# Mutations in a minibinder against a hemerythrin-like protein from Herminiimonas

A methionine, with a glutamate and a pair of leucines just beyond it, marked the largely helical site examined on this hemerythrin-like domain-containing protein from Herminiimonas. The binder was a 70-residue minibinder. All structures and binding effects described here were computed, and none was measured.

Target sequence: MTTINAYLNADHPSCDTPFSELEDHARAGNWRQTKETFLTLQQALEQHLGMEEELLFPAFEKITGNRNGPTGIMRMEHGLIRNILVRMAYALAQRDAADFLHHADTLLTTLQQHNLKEVNILRLMADCILLSKHVDIIDATTPRTAVSA

Starting binder sequence: SDRPLSLDEIRALAVERFGEAGLEVSRLTPSEFSLVEMLDALLELGGATEAETAREIERAIRVIEKYRRQ

Predicted structure:
Amino acid sequence: MTTINAYLNADHPSCDTPFSELEDHARAGNWRQTKETFLTLQQALEQHLGMEEELLFPAFEKITGNRNGPTGIMRMEHGLIRNILVRMAYALAQRDAADFLHHADTLLTTLQQHNLKEVNILRLMADCILLSKHVDIIDATTPRTAVSA
Amino acid sequence: SDRPLSLDEIRALAVERFGEAGLEVSRLTPSEFSLVEMLDALLELGGATEAETAREIERAIRVIEKYRRQ
């Protein structure tokens, strides 16, 4: 279906852009810029995580009746990301560059792994829904979706 | 359709379809719009009616706006 292809090819939000700046500021002891960059990163991550948790995950779980599948994995990893952010905020408040940079490295690694799983899980969600419908052909003739395959 | 549409064409069709349902999505960022498109696709695959989908997309826009104000 065309809509599913658009969903699979859509740009997925990433928080990589300010990360090197964040680390550079912390290494230099530029705590004002470290704080500003961190808060920007934190806000972007919270928007992404929160919107998925309030909108996307509940829709999938309602459709499949399953909270322990791909969305369960995603929710768990969202918790890990938030825990790392808390530790970074504490290190920032203490102006502890070594501790901040340690947790920033952990966050980067965690985000990279999460993003890889996220793309695969979104594909699996689409596949699970298609398989659960068993291609009943119910929507194959729907006029609007006729622009899709 | 006999041939694949570009991503820009798919997006433009979606914006028009949402507008026909009275939903304002033209001001969403690309990442926000992608989330709305994903939600729309999931609801459609799950068998939601057009009215149910429109209500859920309208709620999604309000949630997005809530996060912008934080």

In the starting model, binder helices 2 and 3 lay against that methionine, M51, and the neighbouring target residues E54, L55 and L56. Each trial mutated the best binder so far, called the reference, and was compared with it.

## 1. L43->F + K66->T + Y67->T

The combination L43->F + K66->T + Y67->T was predicted to worsen binding greatly, and no reliable complex emerged. On binder helix 3, K66 had formed a salt bridge with target E54, while Y67 had hydrogen-bonded to E54 and Q47 and covered G50 and M51. Threonine was probably too short for either role, although L43, on helix 2 and without steady target contact, changed too.

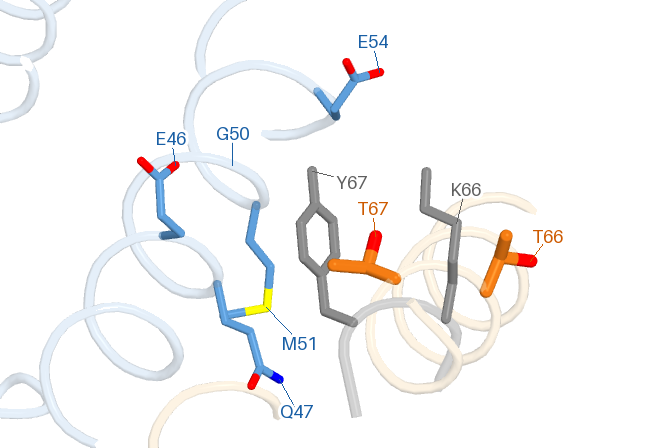
Y67->T and K66->T near target Q47, G50, M51 and E54, with old side chains gray, new ones orange and target residues blue. Each close-up shows one of several predicted models, with close polar atoms joined by dashes; the discussion ignores those that don't recur across predictions.

## 2. A41->L + L45->Y + R68->A

Per the model, A41->L + L45->Y + R68->A lowered affinity sharply, leaving the binder's placement uncertain. Binder L45, on helix 2, had rested against target M1 and I129, whereas A41 and R68 had only grazed the target. Tyrosine may have fitted poorly there, but its effect was not isolated.

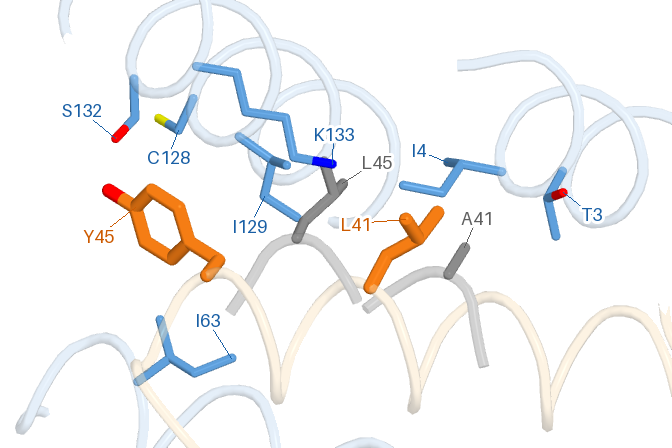
L45->Y and A41->L near target T3, I4, I129 and K133.

## 3. L45->R

Once L45->R was introduced, the design became a much weaker predicted binder, with no dependable pose. A charged side chain had replaced the leucine against target M1 and I129, suggesting that this position needed a nonpolar one.

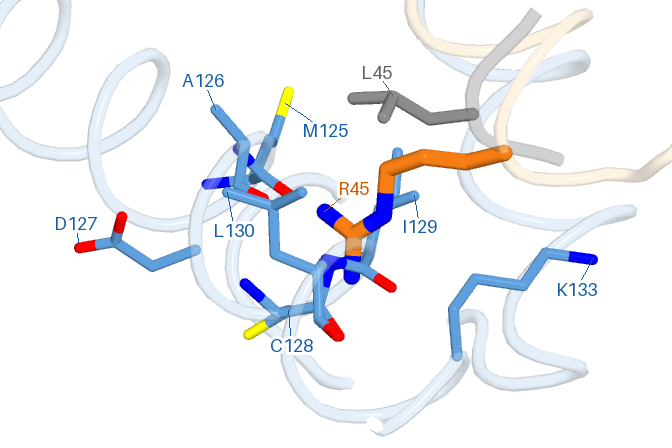
L45->R, laid onto the earlier design's pose, near target A126, I129, L130 and K133.

## 4. S31->T

The modelled grip of the S31->T variant tightened greatly, and it became the reference. On binder helix 2, serine had touched target P13, whereas threonine met Y7 and H48 in a shifted pose. Binder E32, L35 and L45 gained contacts with target M51, E52 and A126, respectively, though V63 and Y67 lost some. The added methyl group plausibly seated the helix better against the aromatic rings.

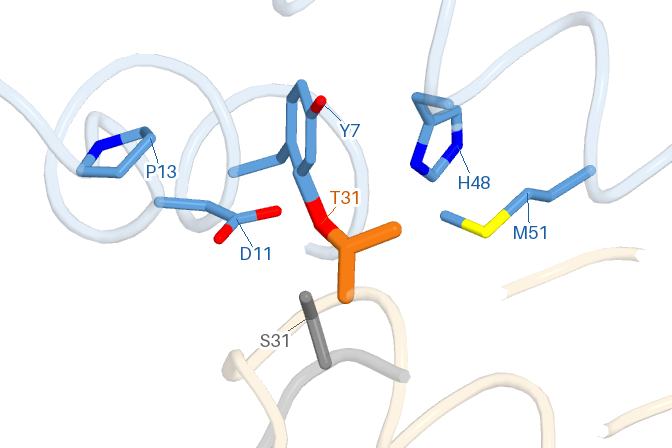
S31->T near target Y7, P13 and H48.

## 5. P30->I + R59->Q + I64->R

The P30->I + R59->Q + I64->R variant was expected to bind far less tightly than the reference and could not be placed reliably. Binder R59, on helix 3, had hydrogen-bonded to the backbone of target E54 and L55, which the shorter glutamine might not reach. I64->R also put a charge near target M51, and P30->I could have altered helix 2.

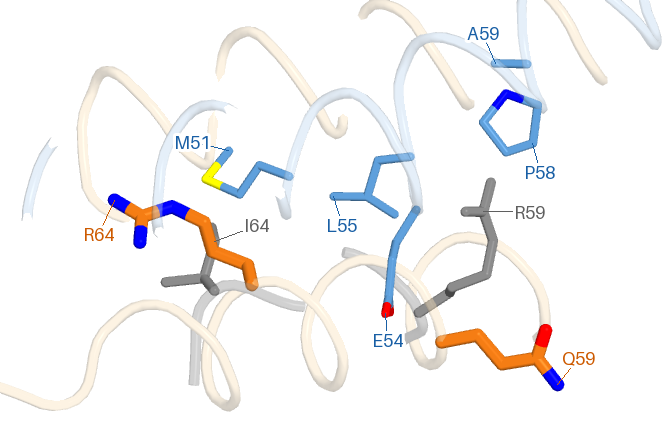
R59->Q and I64->R near target M51, E54 and L55.

## 6. E32->M + R59->Y

For E32->M + R59->Y, the prediction was much worse binding, without a settled complex. Binder E32 had leaned on target M51. Tyrosine at 59 lacked the flexible, multiple hydrogen-bond donor that arginine had offered the target backbone, but either mutation could have been responsible.

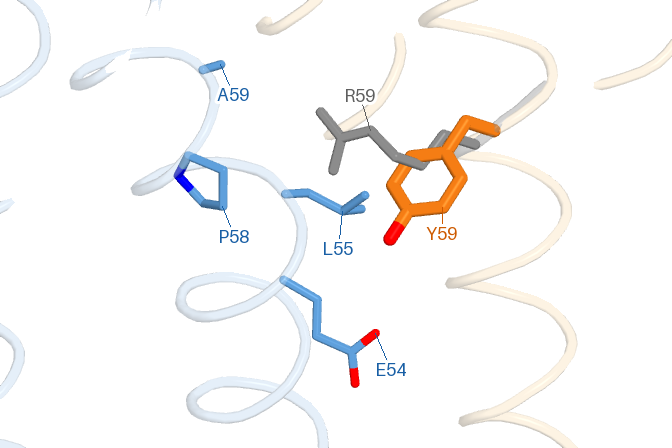
R59->Y near target E54, L55, P58 and A59.

## 7. K66->R

Per the model, K66->R lowered affinity. The salt bridge to target E54 survived, but the pose shifted. Binder T31, L35 and L45 lost target H48, E52 and A126, respectively, while L35 gained Y7 and V63 gained L55. The cost seemed to lie in this repositioning more than in the charge pair.

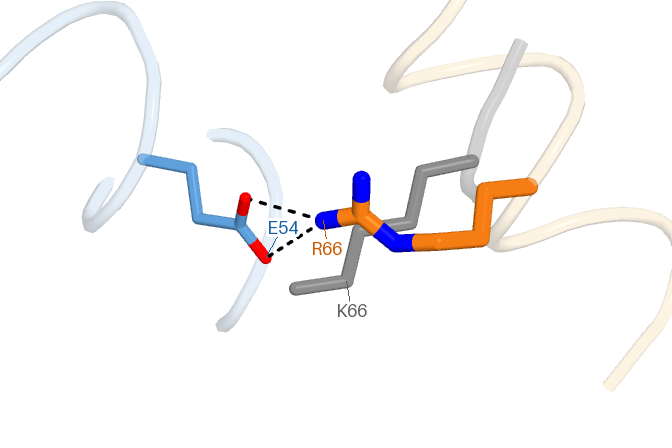
K66->R beside target E54.

## 8. L42->I

With L42->I in place, the design became a far weaker binder in the computation. On binder helix 2, leucine had touched target L56, F60 and I129; isoleucine exchanged F60 for A59. The pose moved, and binder R59 lost its hydrogen bond to the target L55 backbone. Branching close to the backbone may have restricted reach into this hydrophobic patch.

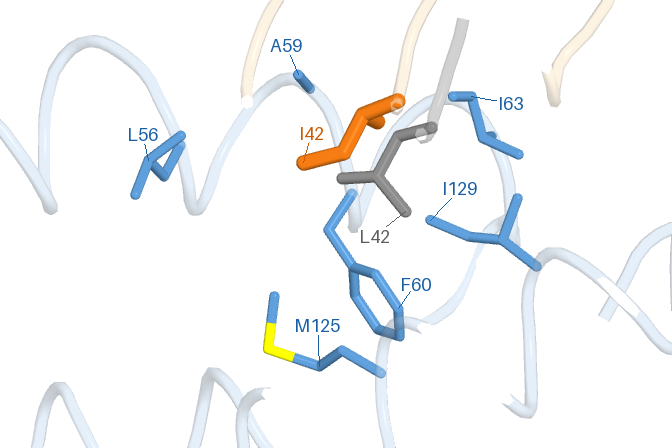
L42->I among target L56, A59, F60 and I129.

## 9. T31->S + L35->A + V63->L

The predicted hold of the T31->S + L35->A + V63->L variant loosened greatly, and its pose shifted. Serine at binder position 31 lost target H48 and only brushed Y7. Alanine at 35 gave up M51, E52 and L56 for Y7, and leucine at 63 traded M51 for L55. Shrinking two helix 2 side chains probably left the interface underfilled.

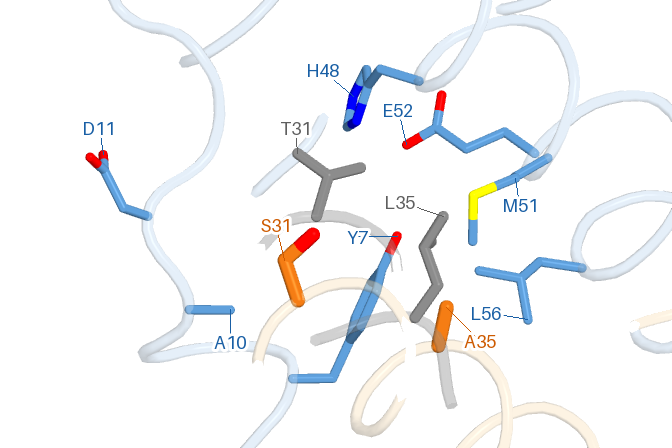
L35->A and T31->S near target Y7, H48, M51, E52 and L56.

## 10. T31->N + E32->D + Y67->S

The T31->N + E32->D + Y67->S variant was expected to bind much less tightly than the reference, and its pose was unresolved. Binder position 31 lost the threonine that met target Y7 and H48, position 32 was shortened beside M51, and position 67 lost the ring spanning Q47 to E54. Any of these could have mattered.

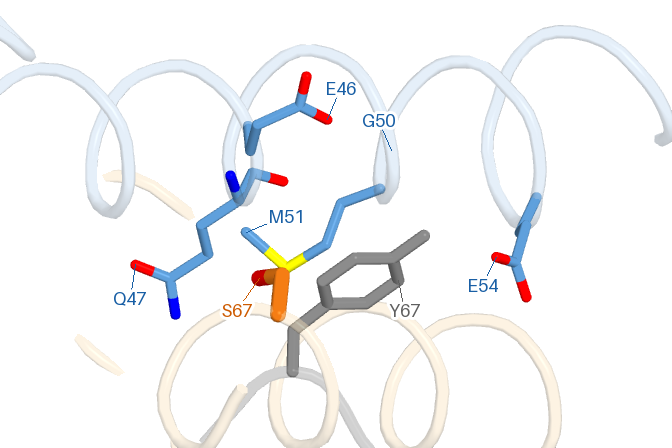
Y67->S, laid onto the earlier design's pose, near target Q47, G50, M51 and E54.

## 11. M38->L

The mutation M38->L was predicted to worsen binding markedly. On binder helix 2, leucine kept methionine's contacts with target L56 and L122 and added T3, I4 and Y7. However, binder T31, E32 and L35 lost target H48, M51 and E52, respectively. The branched side chain may have drawn the helix toward the target's N-terminal segment at their expense.

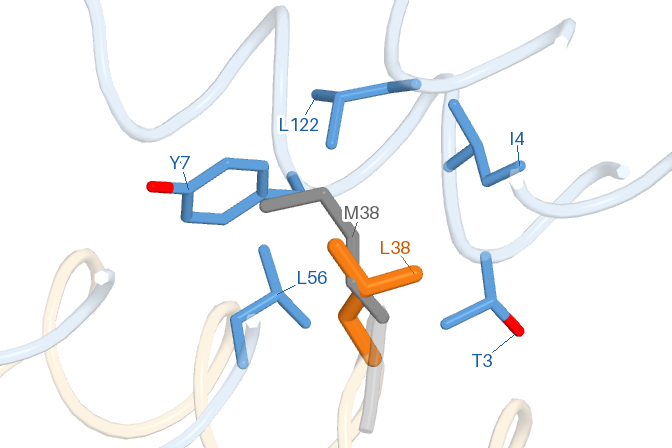
M38->L among target T3, I4, Y7, L56 and L122.

## 12. G46->Y + V63->M

Per the model, G46->Y + V63->M reduced affinity steeply and gave no trustworthy complex. Binder G46 had skimmed target I63 and I129, and binder V63 had sat against M51 and E54. Both replacements were larger, so crowding was a plausible cause.

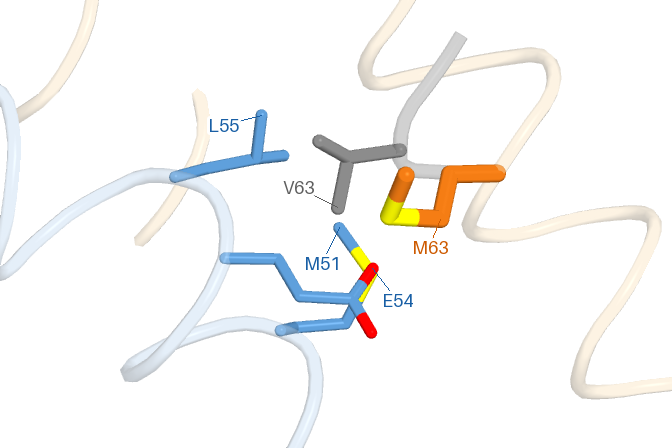
V63->M near target M51, E54 and L55.

## 13. L35->I + M38->Q

Once L35->I + M38->Q was introduced, the design became a tighter predicted binder and the new reference. Binder I35 retained target M51, E52 and L56 and added L55. Binder Q38, unbranched near the backbone like methionine, kept L56 but released L122. Other contacts were both gained and lost, so neither the contacts nor a single mutation clearly accounted for the gain.

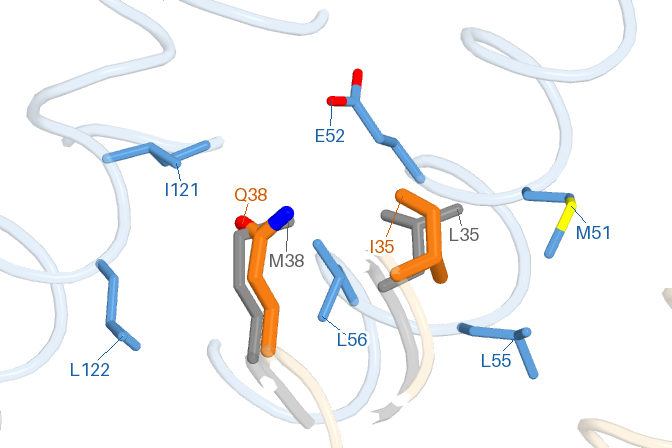
L35->I and M38->Q near target M51, E52, L55, L56 and L122.

## 14. K66->R

The computed grip of the K66->R variant neither tightened nor loosened appreciably, and the reference was retained. Arginine preserved the salt bridge to target E54, and binder V63 lost target M51. The contrast with trial 7 suggested that this mutation's effect depended on the surrounding sequence.

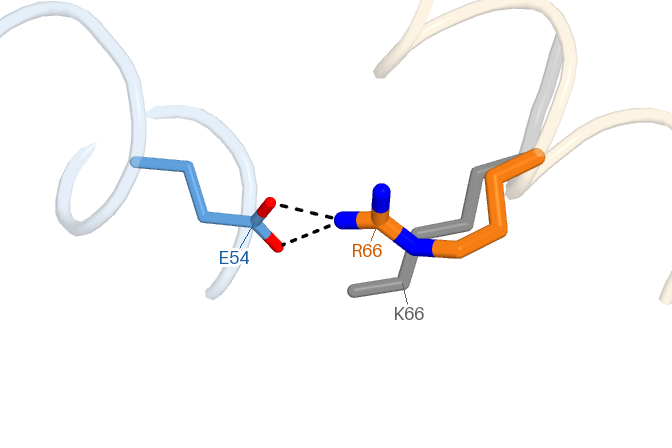
K66->R beside target E54.

## 15. L45->W + G46->I

The L45->W + G46->I variant was expected to bind far more weakly than the reference, with no credible pose. Binder L45 had nestled against target A126 and I129, its backbone hydrogen-bonded to K133, and G46 had lain just within reach of target I63. Although hydrophobic, the replacements were probably too bulky together.

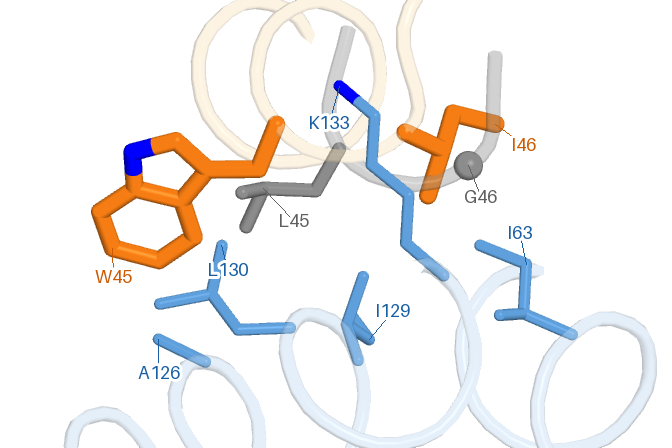
L45->W and G46->I near target I63, A126, I129 and K133.

## 16. G19->S

The mutation G19->S was predicted to leave binding about the same and was not carried forward. Neither residue at this position on binder helix 1 made steady contact with the target.

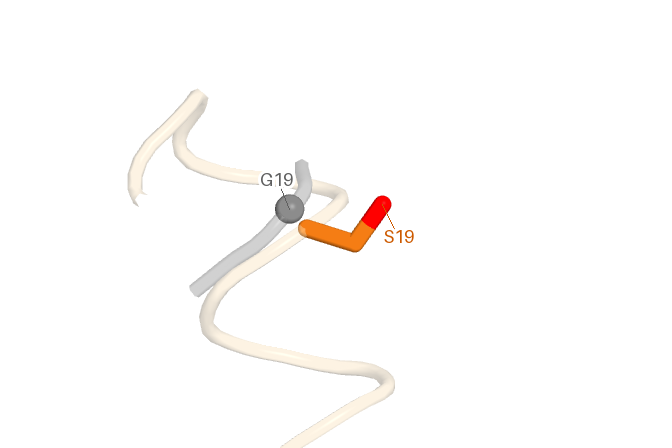
G19->S, with no target residue close enough to be drawn.

## 17. L39->G + L45->R

Per the model, L39->G + L45->R lowered affinity severely, and placement was unreliable. Arginine again replaced binder L45, here beside target A126 and I129, echoing trial 3. Glycine also removed the light contact of binder L39 with target L55, L56 and A59 and may have destabilized helix 2.

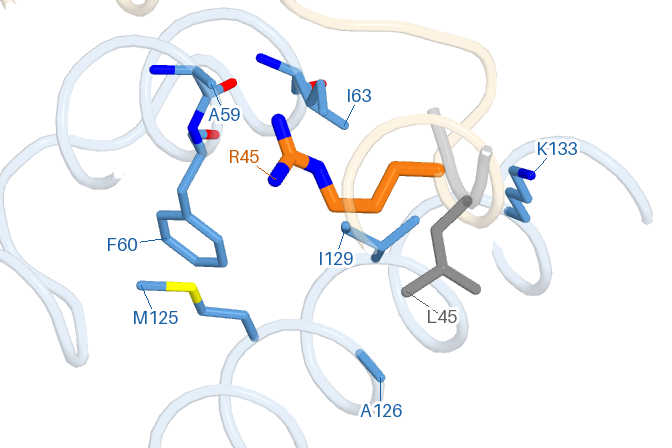
L45->R, laid onto the earlier design's pose, near target A126, I129 and K133.

## 18. D40->L + L42->F + K66->R

After D40->L + L42->F + K66->R, the design became a tighter binder in the model and replaced the reference. Binder L42 had touched only target L56, but phenylalanine also reached F60, M125, A126 and I129. Binder L40, like the aspartate before it, made no steady target contact, and R66 kept the salt bridge to target E54. The ring's fuller coverage of the hydrophobic patch was the likeliest explanation, though it was not tested alone.

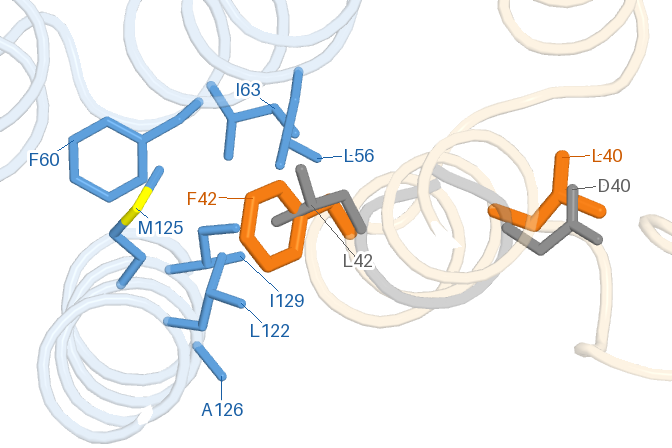
L42->F and D40->L, with target L56, F60, M125, A126 and I129.

## 19. I35->N

The predicted grip of the I35->N variant loosened, and the mutation was dropped. Binder I35 had pressed against target H48, M51 and E52. Asparagine kept M51 and hydrogen-bonded to the E52 backbone, while binder L39 and L45 lost target L55 and I129. New hydrogen bonds, including those from binder R59, apparently did not repay the lost nonpolar contact.

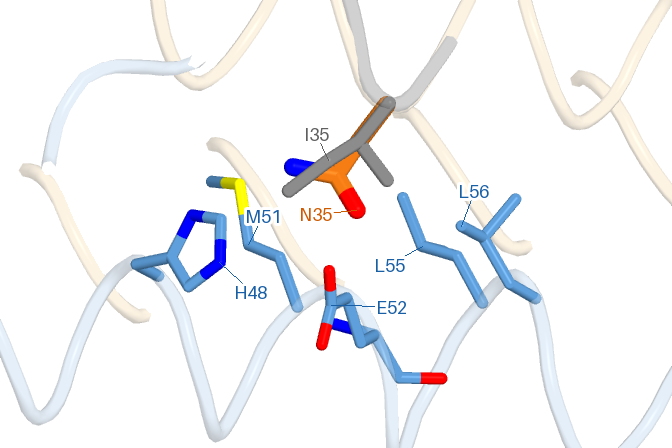
I35->N near target H48, M51 and E52.

## The best design and the target's preferences

The best design came from trial 18 and carried S31->T + L35->I + M38->Q + D40->L + L42->F + K66->R. It was predicted to bind far better than the starting design, with a confidently modelled interface.

Final binder sequence: SDRPLSLDEIRALAVERFGEAGLEVSRLTPTEFSIVEQLLAFLELGGATEAETAREIERAIRVIERYRRQ

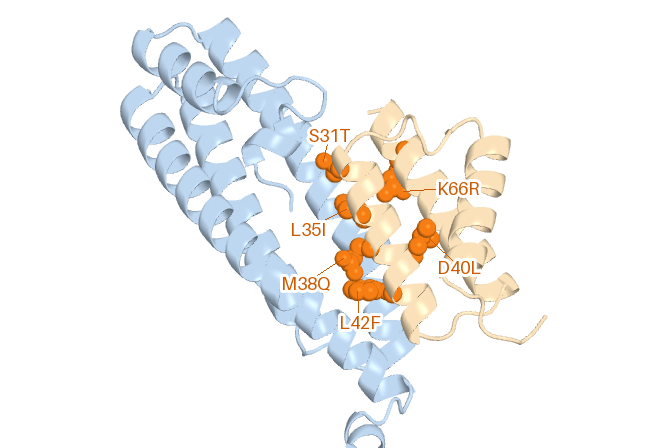
The whole final complex, with the target pale blue, the binder pale orange and side chains that differ from the start as orange spheres.

On binder helix 2, the predictions favored threonine at 31 against target H48 and an aliphatic residue at 35 against H48, M51 and E52. They also favored phenylalanine at 42 across L56, F60, M125, A126 and I129, and leucine at 45 against A126, I129 and L130. Methionine or glutamine served at 38, beside L56 and L122. Support for I35, Q38 and F42 came from combined mutations.

On helix 3, the favored designs kept R59 and V63 against target L55, a positive charge at 66 paired with E54, and Y67 lying over M51 while hydrogen-bonding to E54. The binder's R59, V63 and Y67 were replaced only in combinations, so their individual importance remained uncertain.

The predictions argued against asparagine at binder position 35, leucine at 38, isoleucine at 42 and arginine at 45, and more tentatively against added bulk at 45 and 46. Overall, they favored side chains shaped to fill the target's hydrophobic surface without displacing their neighbours.